Side-chain swaps in a nanobody against a FliG C-terminal domain protein

The surface covered by this nanobody was made of two loop stretches and the helices beside them, and it mixed accessible backbone and charged side chains with a tryptophan. It belonged to the flagellar motor switch protein FliG C-terminal domain-containing protein from Magnetococcales. Every structure and outcome here came from a model's predictions, and none from an experiment.

Target sequence: MEGCGTDFRCGSRLCQWYGDLRGSTVTIKKTAAILSLLAAEKGMRLLAYVDEQDEALAQQLRNEMVLFNDLMLVDERGLQNLLRETDTSLWVVALKGADWPLVERILDHLSPRAADSLREEMVAIGAVHRQRVQAARQSILQTALALQARGRLWFRGKGRDNAVIY

Starting nanobody (VHH, 118 residues): QVQLQESGGGLVQAGGSLRLSCAASGSTFSITQSGWYRQAPGKEREFVAAIYSDGSTYYADSVKGRFTISRDNAKNTVYLQMNSLKPEDTAVYYCAVFDGGEYYQDYWGQGTQVTVSS

Predicted starting complex, target first:
Amino acid sequence: MEGCGTDFRCGSRLCQWYGDLRGSTVTIKKTAAILSLLAAEKGMRLLAYVDEQDEALAQQLRNEMVLFNDLMLVDERGLQNLLRETDTSLWVVALKGADWPLVERILDHLSPRAADSLREEMVAIGAVHRQRVQAARQSILQTALALQARGRLWFRGKGRDNAVIY
Amino acid sequence: QVQLQESGGGLVQAGGSLRLSCAASGSTFSITQSGWYRQAPGKEREFVAAIYSDGSTYYADSVKGRFTISRDNAKNTVYLQMNSLKPEDTAVYYCAVFDGGEYYQDYWGQGTQVTVSS
């Protein structure tokens, strides 16, 4: 039935990864999106496995992966679209421990009242387990990648051959 | 628990300099970023400068070139050297540190007033 060989608890995305990874730029972009959405430890472990087998492919995947800090690179309209489609409660958690320039960029795209409210909620929530922070960031990245796939968001200087140095 | 003690604020004439200090005590084992925010009357709190555990620094555009953040790890103290001060720099300055261990927790000072007269 399934073409994945042994039972892969990774679901259809990793089966697609095995079947499609070699051979196309589109497949590499889809695989990088999947890796970006996995828990950080799993994504990095899978990338390390690929690196051991095919260093050039691993580098292509790294170049296409989207990390939470890459939200610094999102176009202005795309960031507003992202903020409209994500719950504020996710940002309260996701921004814990993020680079403060990124935190400021997010707040700058909110009204002063909304930005003050978000700051207050970040204080009020207090200490947050790092796994909750990672889950919130993954949820936001999922929305960002969906918007990108629909042409409603893009990353400045990210992707194939864009050499914008930050 | 991390406790922050700020010092160095005050009144200074435009063009002058101040050096803010923020001493951290208590558990500081997982501090991944430290820095300064400020809030002027009637305005939102804004980012000023940050220093990370790897030594990299970031500055708000409004202070770049005039302010320098540094850290003394032996003293668990973060400094903000503020030169060429302008009346627009008048604000309460807040020290902040972030503990990025198993639980992500930020700590804030009570703030110190900086007033720059024309």

Numbering runs sequentially along each chain and follows no antibody scheme. In the starting complex, binder residues Q33, Y37, F47, A50 and A96 gathered around target W100, while CDR3 residues E102 to Q105 lay along target A127 to R130. Each round made a swap in the baseline, meaning the best design up to that point.

Round 1. The E102Y variant was predicted to bind the target less tightly than the baseline. In CDR3, binder E102 had rested against target H129 and hydrogen-bonded to it, while its backbone paired with that of target R130. The tyrosine variant could not be placed reliably, so its contacts were unknown. A flexible, acidic side chain may have suited the histidine better than a bulky ring did. E102 was kept.

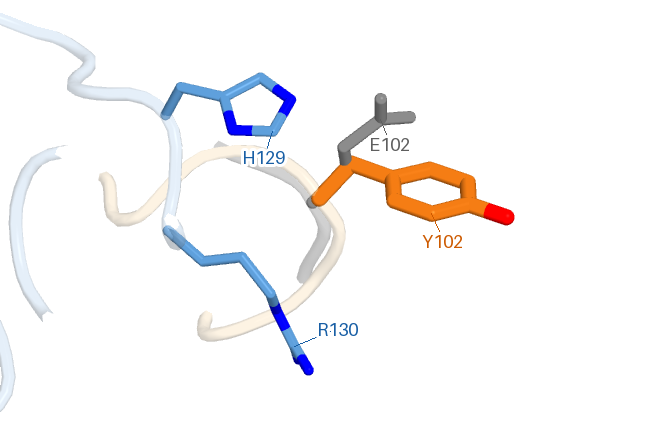
E102Y beside target H129 and R130, with the old side chain in gray, the new one in orange and target residues in blue. The close-ups each come from a single predicted structure, whose polar contacts are dashed; only those that persist from model to model count as bonds in the text.

Round 2. With Y52L, the binder was modelled to grip the target about as well as the baseline. Binder Y52, in CDR2, had leaned on target D99 and hydrogen-bonded to the backbone of target W100. Leucine kept the D99 contact but had no hydroxyl for the hydrogen bond, and binder Q33 gained a bond to the W100 backbone. That exchange may explain the even result. The swap was not carried forward.

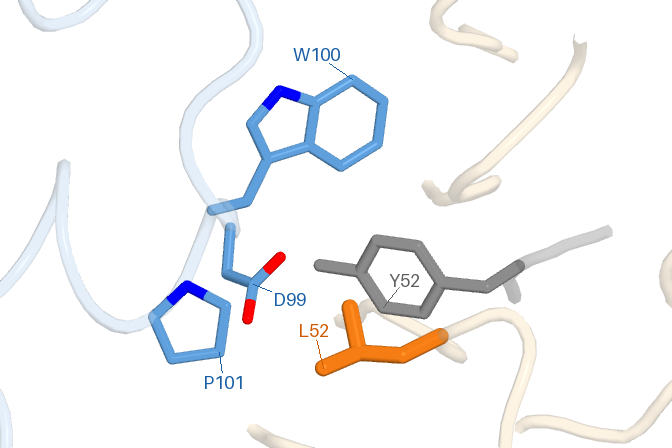
Y52L with target D99, W100 and P101.

Round 3. Per the model, Q105V probably lowered affinity for the target a great deal. Binder Q105, in CDR3, had lain against target A127 and formed a hydrogen bond to its backbone. Valine is shorter, branches close to the main chain and has no polar group to offer a backbone partner. Any of these differences could have mattered, but the variant gave no dependable complex in which to tell them apart. The baseline stood.

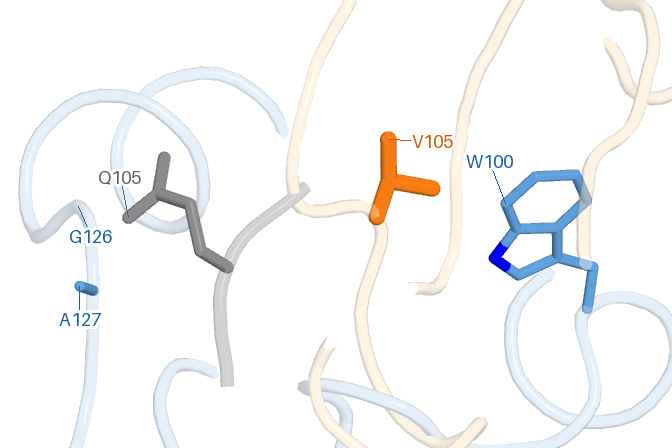
Q105V, with the variant laid onto the earlier design's pose, near target W100, G126 and A127.

Round 4. Under G101Y, predicted binding to the target was worse than the baseline's. Binder G101, in CDR3, had only grazed target R130, and the position of the variant on the target was uncertain. Glycine permits backbone angles that other residues find costly, so the tyrosine may have disturbed the shape of the loop. The swap was dropped.

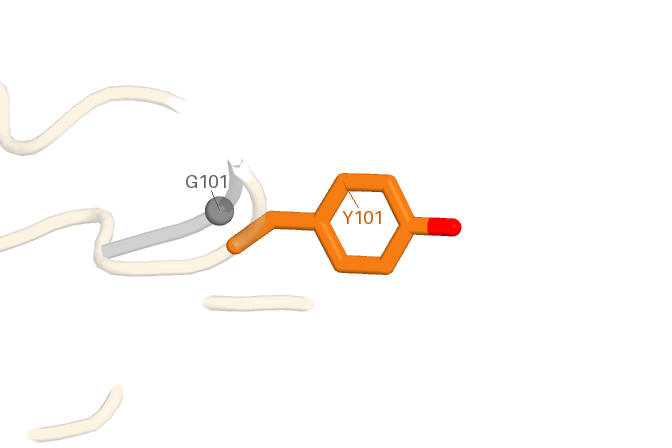
G101Y, with no target residue close enough to be drawn.

Round 5. Assessed for binding to the target, the F98L variant was computed to bind more strongly than the baseline. In CDR3, binder F98 had packed against target K96 and G97, and leucine kept the G97 contact. Elsewhere, binder Y104 gained packing against target G97 and a hydrogen bond to target R130, while the bond to the backbone of target W100 passed from binder Y52 to Q33. A smaller hydrophobic side chain perhaps let the surrounding residues settle more closely onto the target. F98L became part of the baseline.

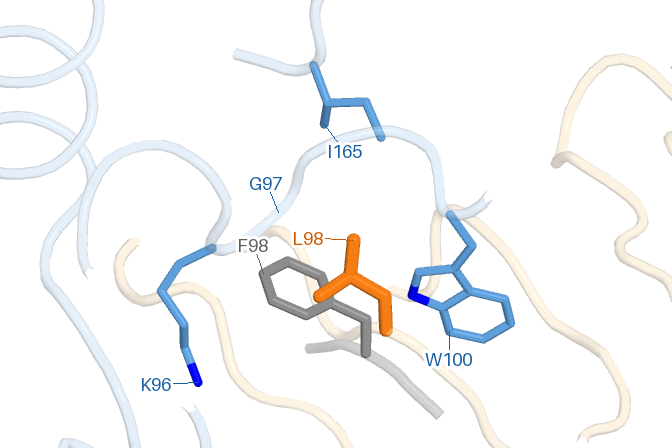
F98L with target K96, G97, W100 and I165.

Round 6. The G101S variant was predicted to be a far worse binder of the target than the new baseline. In that baseline, the backbone of binder G101 hydrogen-bonded to target R130, and serine preserved the bond, so the contacts did not explain the loss. Since a small side chain and a large one had both fared poorly here, the loop probably depended on the backbone freedom of glycine. G101 stayed.

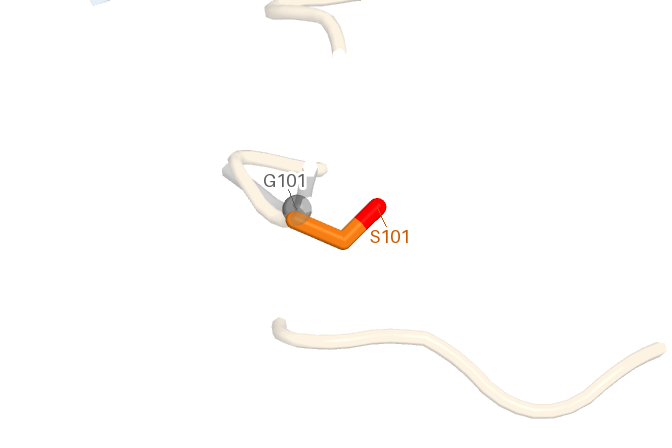
G101S, with no target residue near enough to appear.

Round 7. The Y103Q variant was expected to bind the target about as tightly as the baseline. Binder Y103, in CDR3, had lain across target A127, V128 and H129, and glutamine covered the same residues. Its neighbour E102 lost both its hydrogen bond and its packing with target H129, at no evident net cost. This suggested that position 103 did not need a ring, and that losing the H129 contacts might not fully account for round 1. The baseline kept Y103.

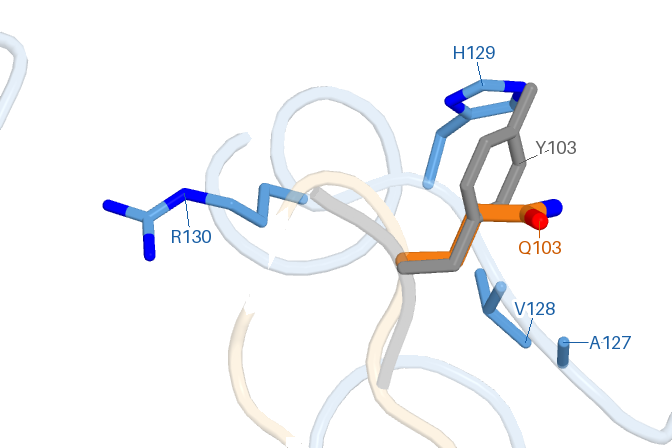
Y103Q along target A127, V128, H129 and R130.

Round 8. With A50F, the binder's modelled grip on the target was much worse than the baseline's. Binder A50, in CDR2, had made only glancing contact with target W100. A phenyl ring can pack well against tryptophan when there is room, but no trustworthy arrangement emerged for this variant. The likeliest reading was that the ring crowded the space W100 occupied. Alanine was retained.

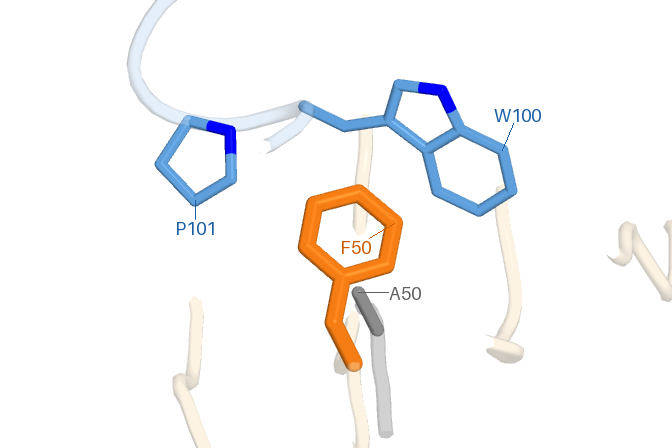
A50F next to target W100 and P101.

Round 9. According to the model, G100F probably cut affinity for the target sharply. Binder G100, in CDR3, had hydrogen-bonded to target R130 through its backbone. The model could not settle on a placement for the phenylalanine variant. As at the adjacent glycine, a side chain may have strained the loop, or the ring may simply have been too large. The baseline was unchanged.

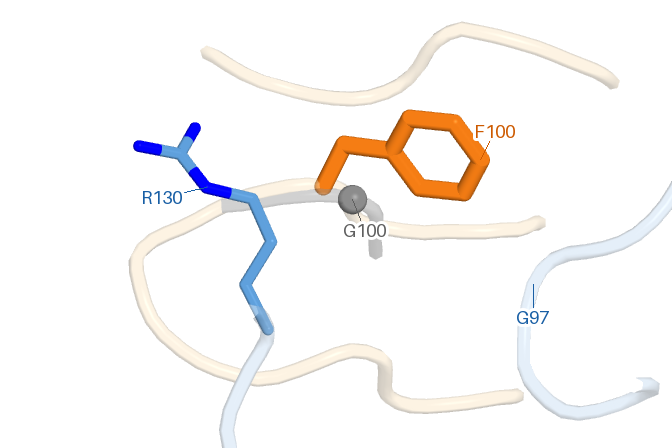
G100F with target G97 and R130.

Round 10. Under G35W, computed binding to the target was far worse than the baseline's. Binder G35, in CDR1, had just brushed target W100, and the contacts of the variant could not be read with confidence. The result echoed A50F: a small residue that hardly meets a large target side chain may be providing the room it needs. G35 remained.

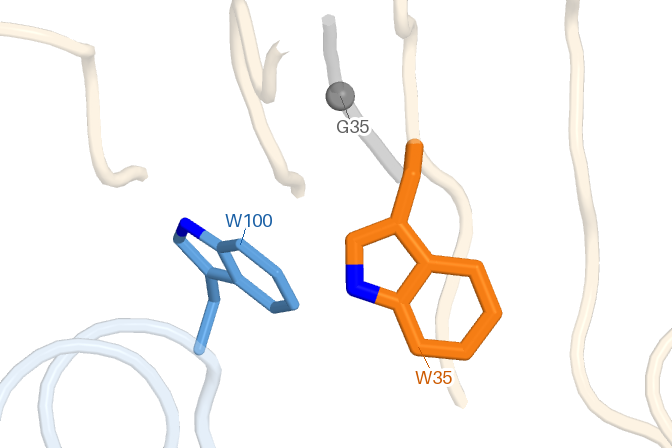
G35W beside target W100.

Round 11. The Y104S variant was predicted to bind the target less strongly than the baseline. Binder Y104, in CDR3, had packed against target K96, G97, R130 and V133, hydrogen-bonded to R130, and paired backbone to backbone with target V128. Serine kept only the K96 contact and the backbone pairing. The backbone bonds from binder G100 and G101 to target R130 also disappeared. A small polar residue seemed a poor match for a site lined by valine and the long carbon chains of lysine and arginine. The swap was set aside.

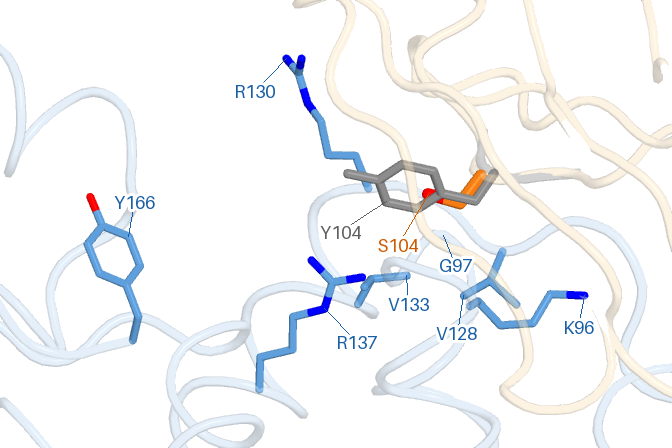
Y104S among target residues including K96, G97, V128, R130 and V133.

Round 12. Toward the target, the Y104V variant was modelled to be about as good a binder as the baseline. Like serine, valine kept only the packing with target K96 and the backbone pairing with target V128. Binder G100 and G101 again lost their bonds to target R130, and binder Y103 also came away from target A127. The contacts therefore did not explain why valine fared better than serine. Its hydrophobicity, or its preference for an extended backbone, may have compensated. Y104 stayed in the baseline.

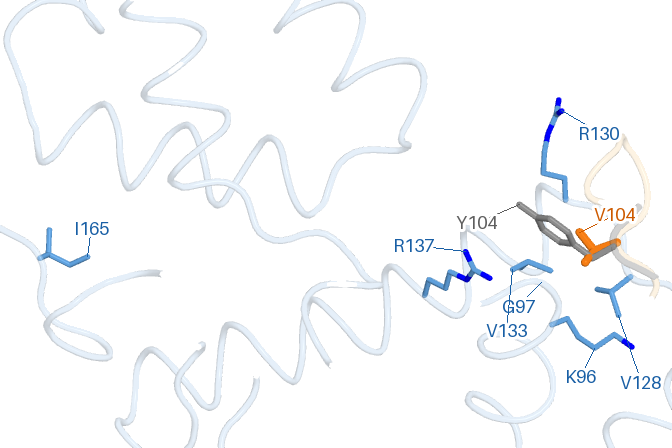
Y104V among target residues including K96, G97, V128, R130 and V133.

Round 13. The V97P variant was computed to bind the target less tightly than the baseline. Binder V97, near the start of CDR3, had been in marginal contact with target W100. Proline made no lasting contact with the target, and the nanobody adopted a different pose. Proline restricts the backbone and lacks an amide hydrogen, so it may have distorted the strand that supports the loop. V97 was kept.

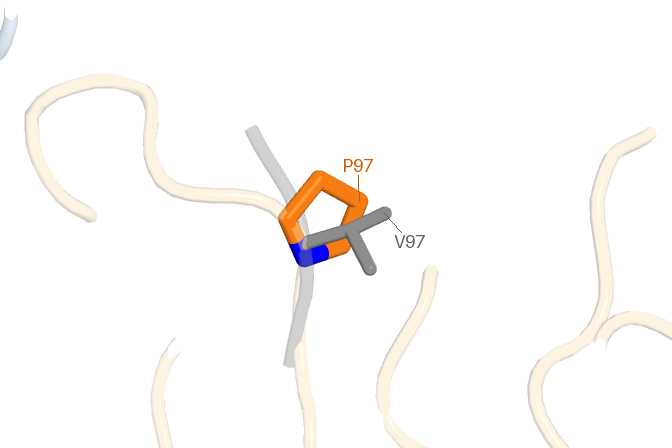
V97P, with the old binder laid onto the new pose and no target residue close enough to be drawn.

Round 14. With T32V, the binder was predicted to grip the target far less well than the baseline. Neither threonine nor valine at this CDR1 position touched the target consistently, yet the pose shifted. Binder Q33 lost its packing against target W100 and its bonds to the backbone of target A98 and W100. Binder Y52 took up bonds to those same backbones, and binder D106 formed a salt bridge with target K96, but these gains evidently fell short. The two side chains are similar in size, so the threonine hydroxyl may have helped hold CDR1, and with it Q33, in place. The swap was discarded.

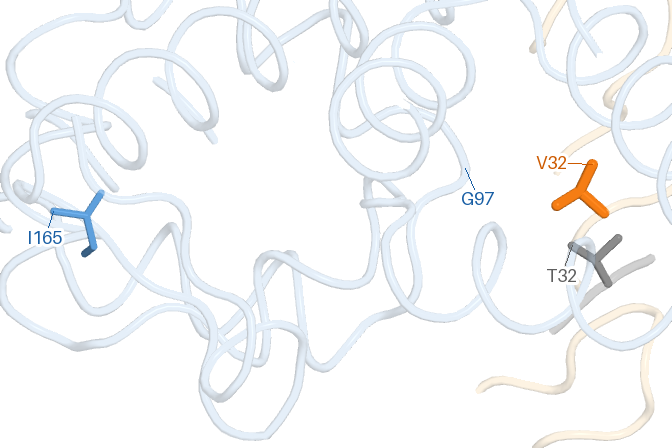
T32V with target G97 and I165.

Round 15. Per the model, Y52F probably boosted affinity for the target over the baseline. Since round 5, binder Y52 had rested against target D99 without its earlier hydrogen bond to target W100. Phenylalanine kept the D99 contact and added packing against target P101. Removing a hydroxyl with no partner on the target may have eased burial of the ring, and aromatic rings sit well against proline. Leucine, tried on the earlier baseline, had not gained that contact. Y52F was carried forward.

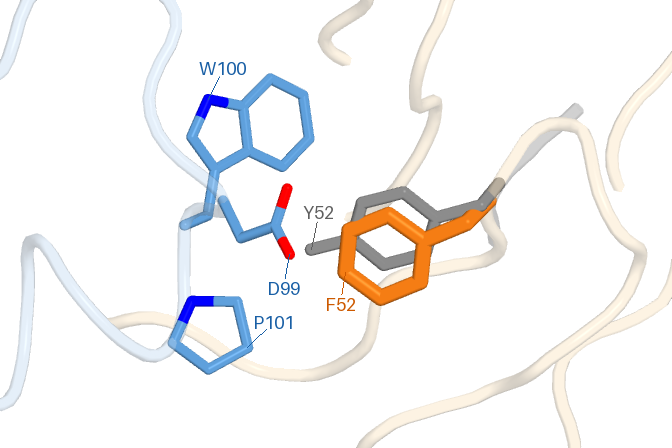
Y52F with target D99, W100 and P101.

The best design overall was Y52F/F98L. It was predicted to bind far better than the starting nanobody, although confidence in its modelled interface was only moderate.

Final sequence: QVQLQESGGGLVQAGGSLRLSCAASGSTFSITQSGWYRQAPGKEREFVAAIFSDGSTYYADSVKGRFTISRDNAKNTVYLQMNSLKPEDTAVYYCAVLDGGEYYQDYWGQGTQVTVSS

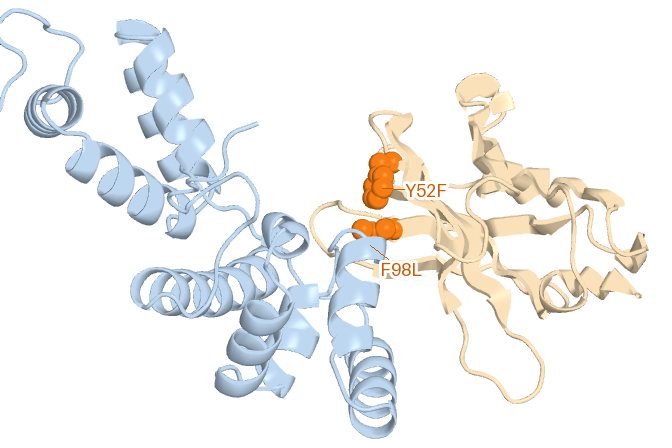
The whole final complex, with the target in pale blue, the binder in pale orange and the Y52F/F98L side chains as orange spheres.

The predictions favored a binder that surrounded target W100 while leaving it room. In the final design, binder Q33, Y37, F47, A96 and L98 packed against it, Q33 bonded to the backbone of target A98 and W100, and Y37 bonded to target E104. Of those positions only 98 was varied, and there leucine was preferred to phenylalanine. Binder F52 and Y58 covered target P101, with a plain aromatic ring favored at 52. Binder positions 35 and 50 were best left small.

Along target A127 to R130, the predictions favored a CDR3 that kept its backbone pairing through E102 and Y104, with glycine at 100 and 101, glutamate over tyrosine at 102 and glutamine over valine at 105. Binder position 103 accepted tyrosine or glutamine, and 104 accepted tyrosine or valine but did worse with serine. The swaps to avoid were bulky rings at binder 35 and 50, side chains on the CDR3 glycines, proline at 97 and valine at 32, all at positions where the original residue offered the target little or no side-chain contact.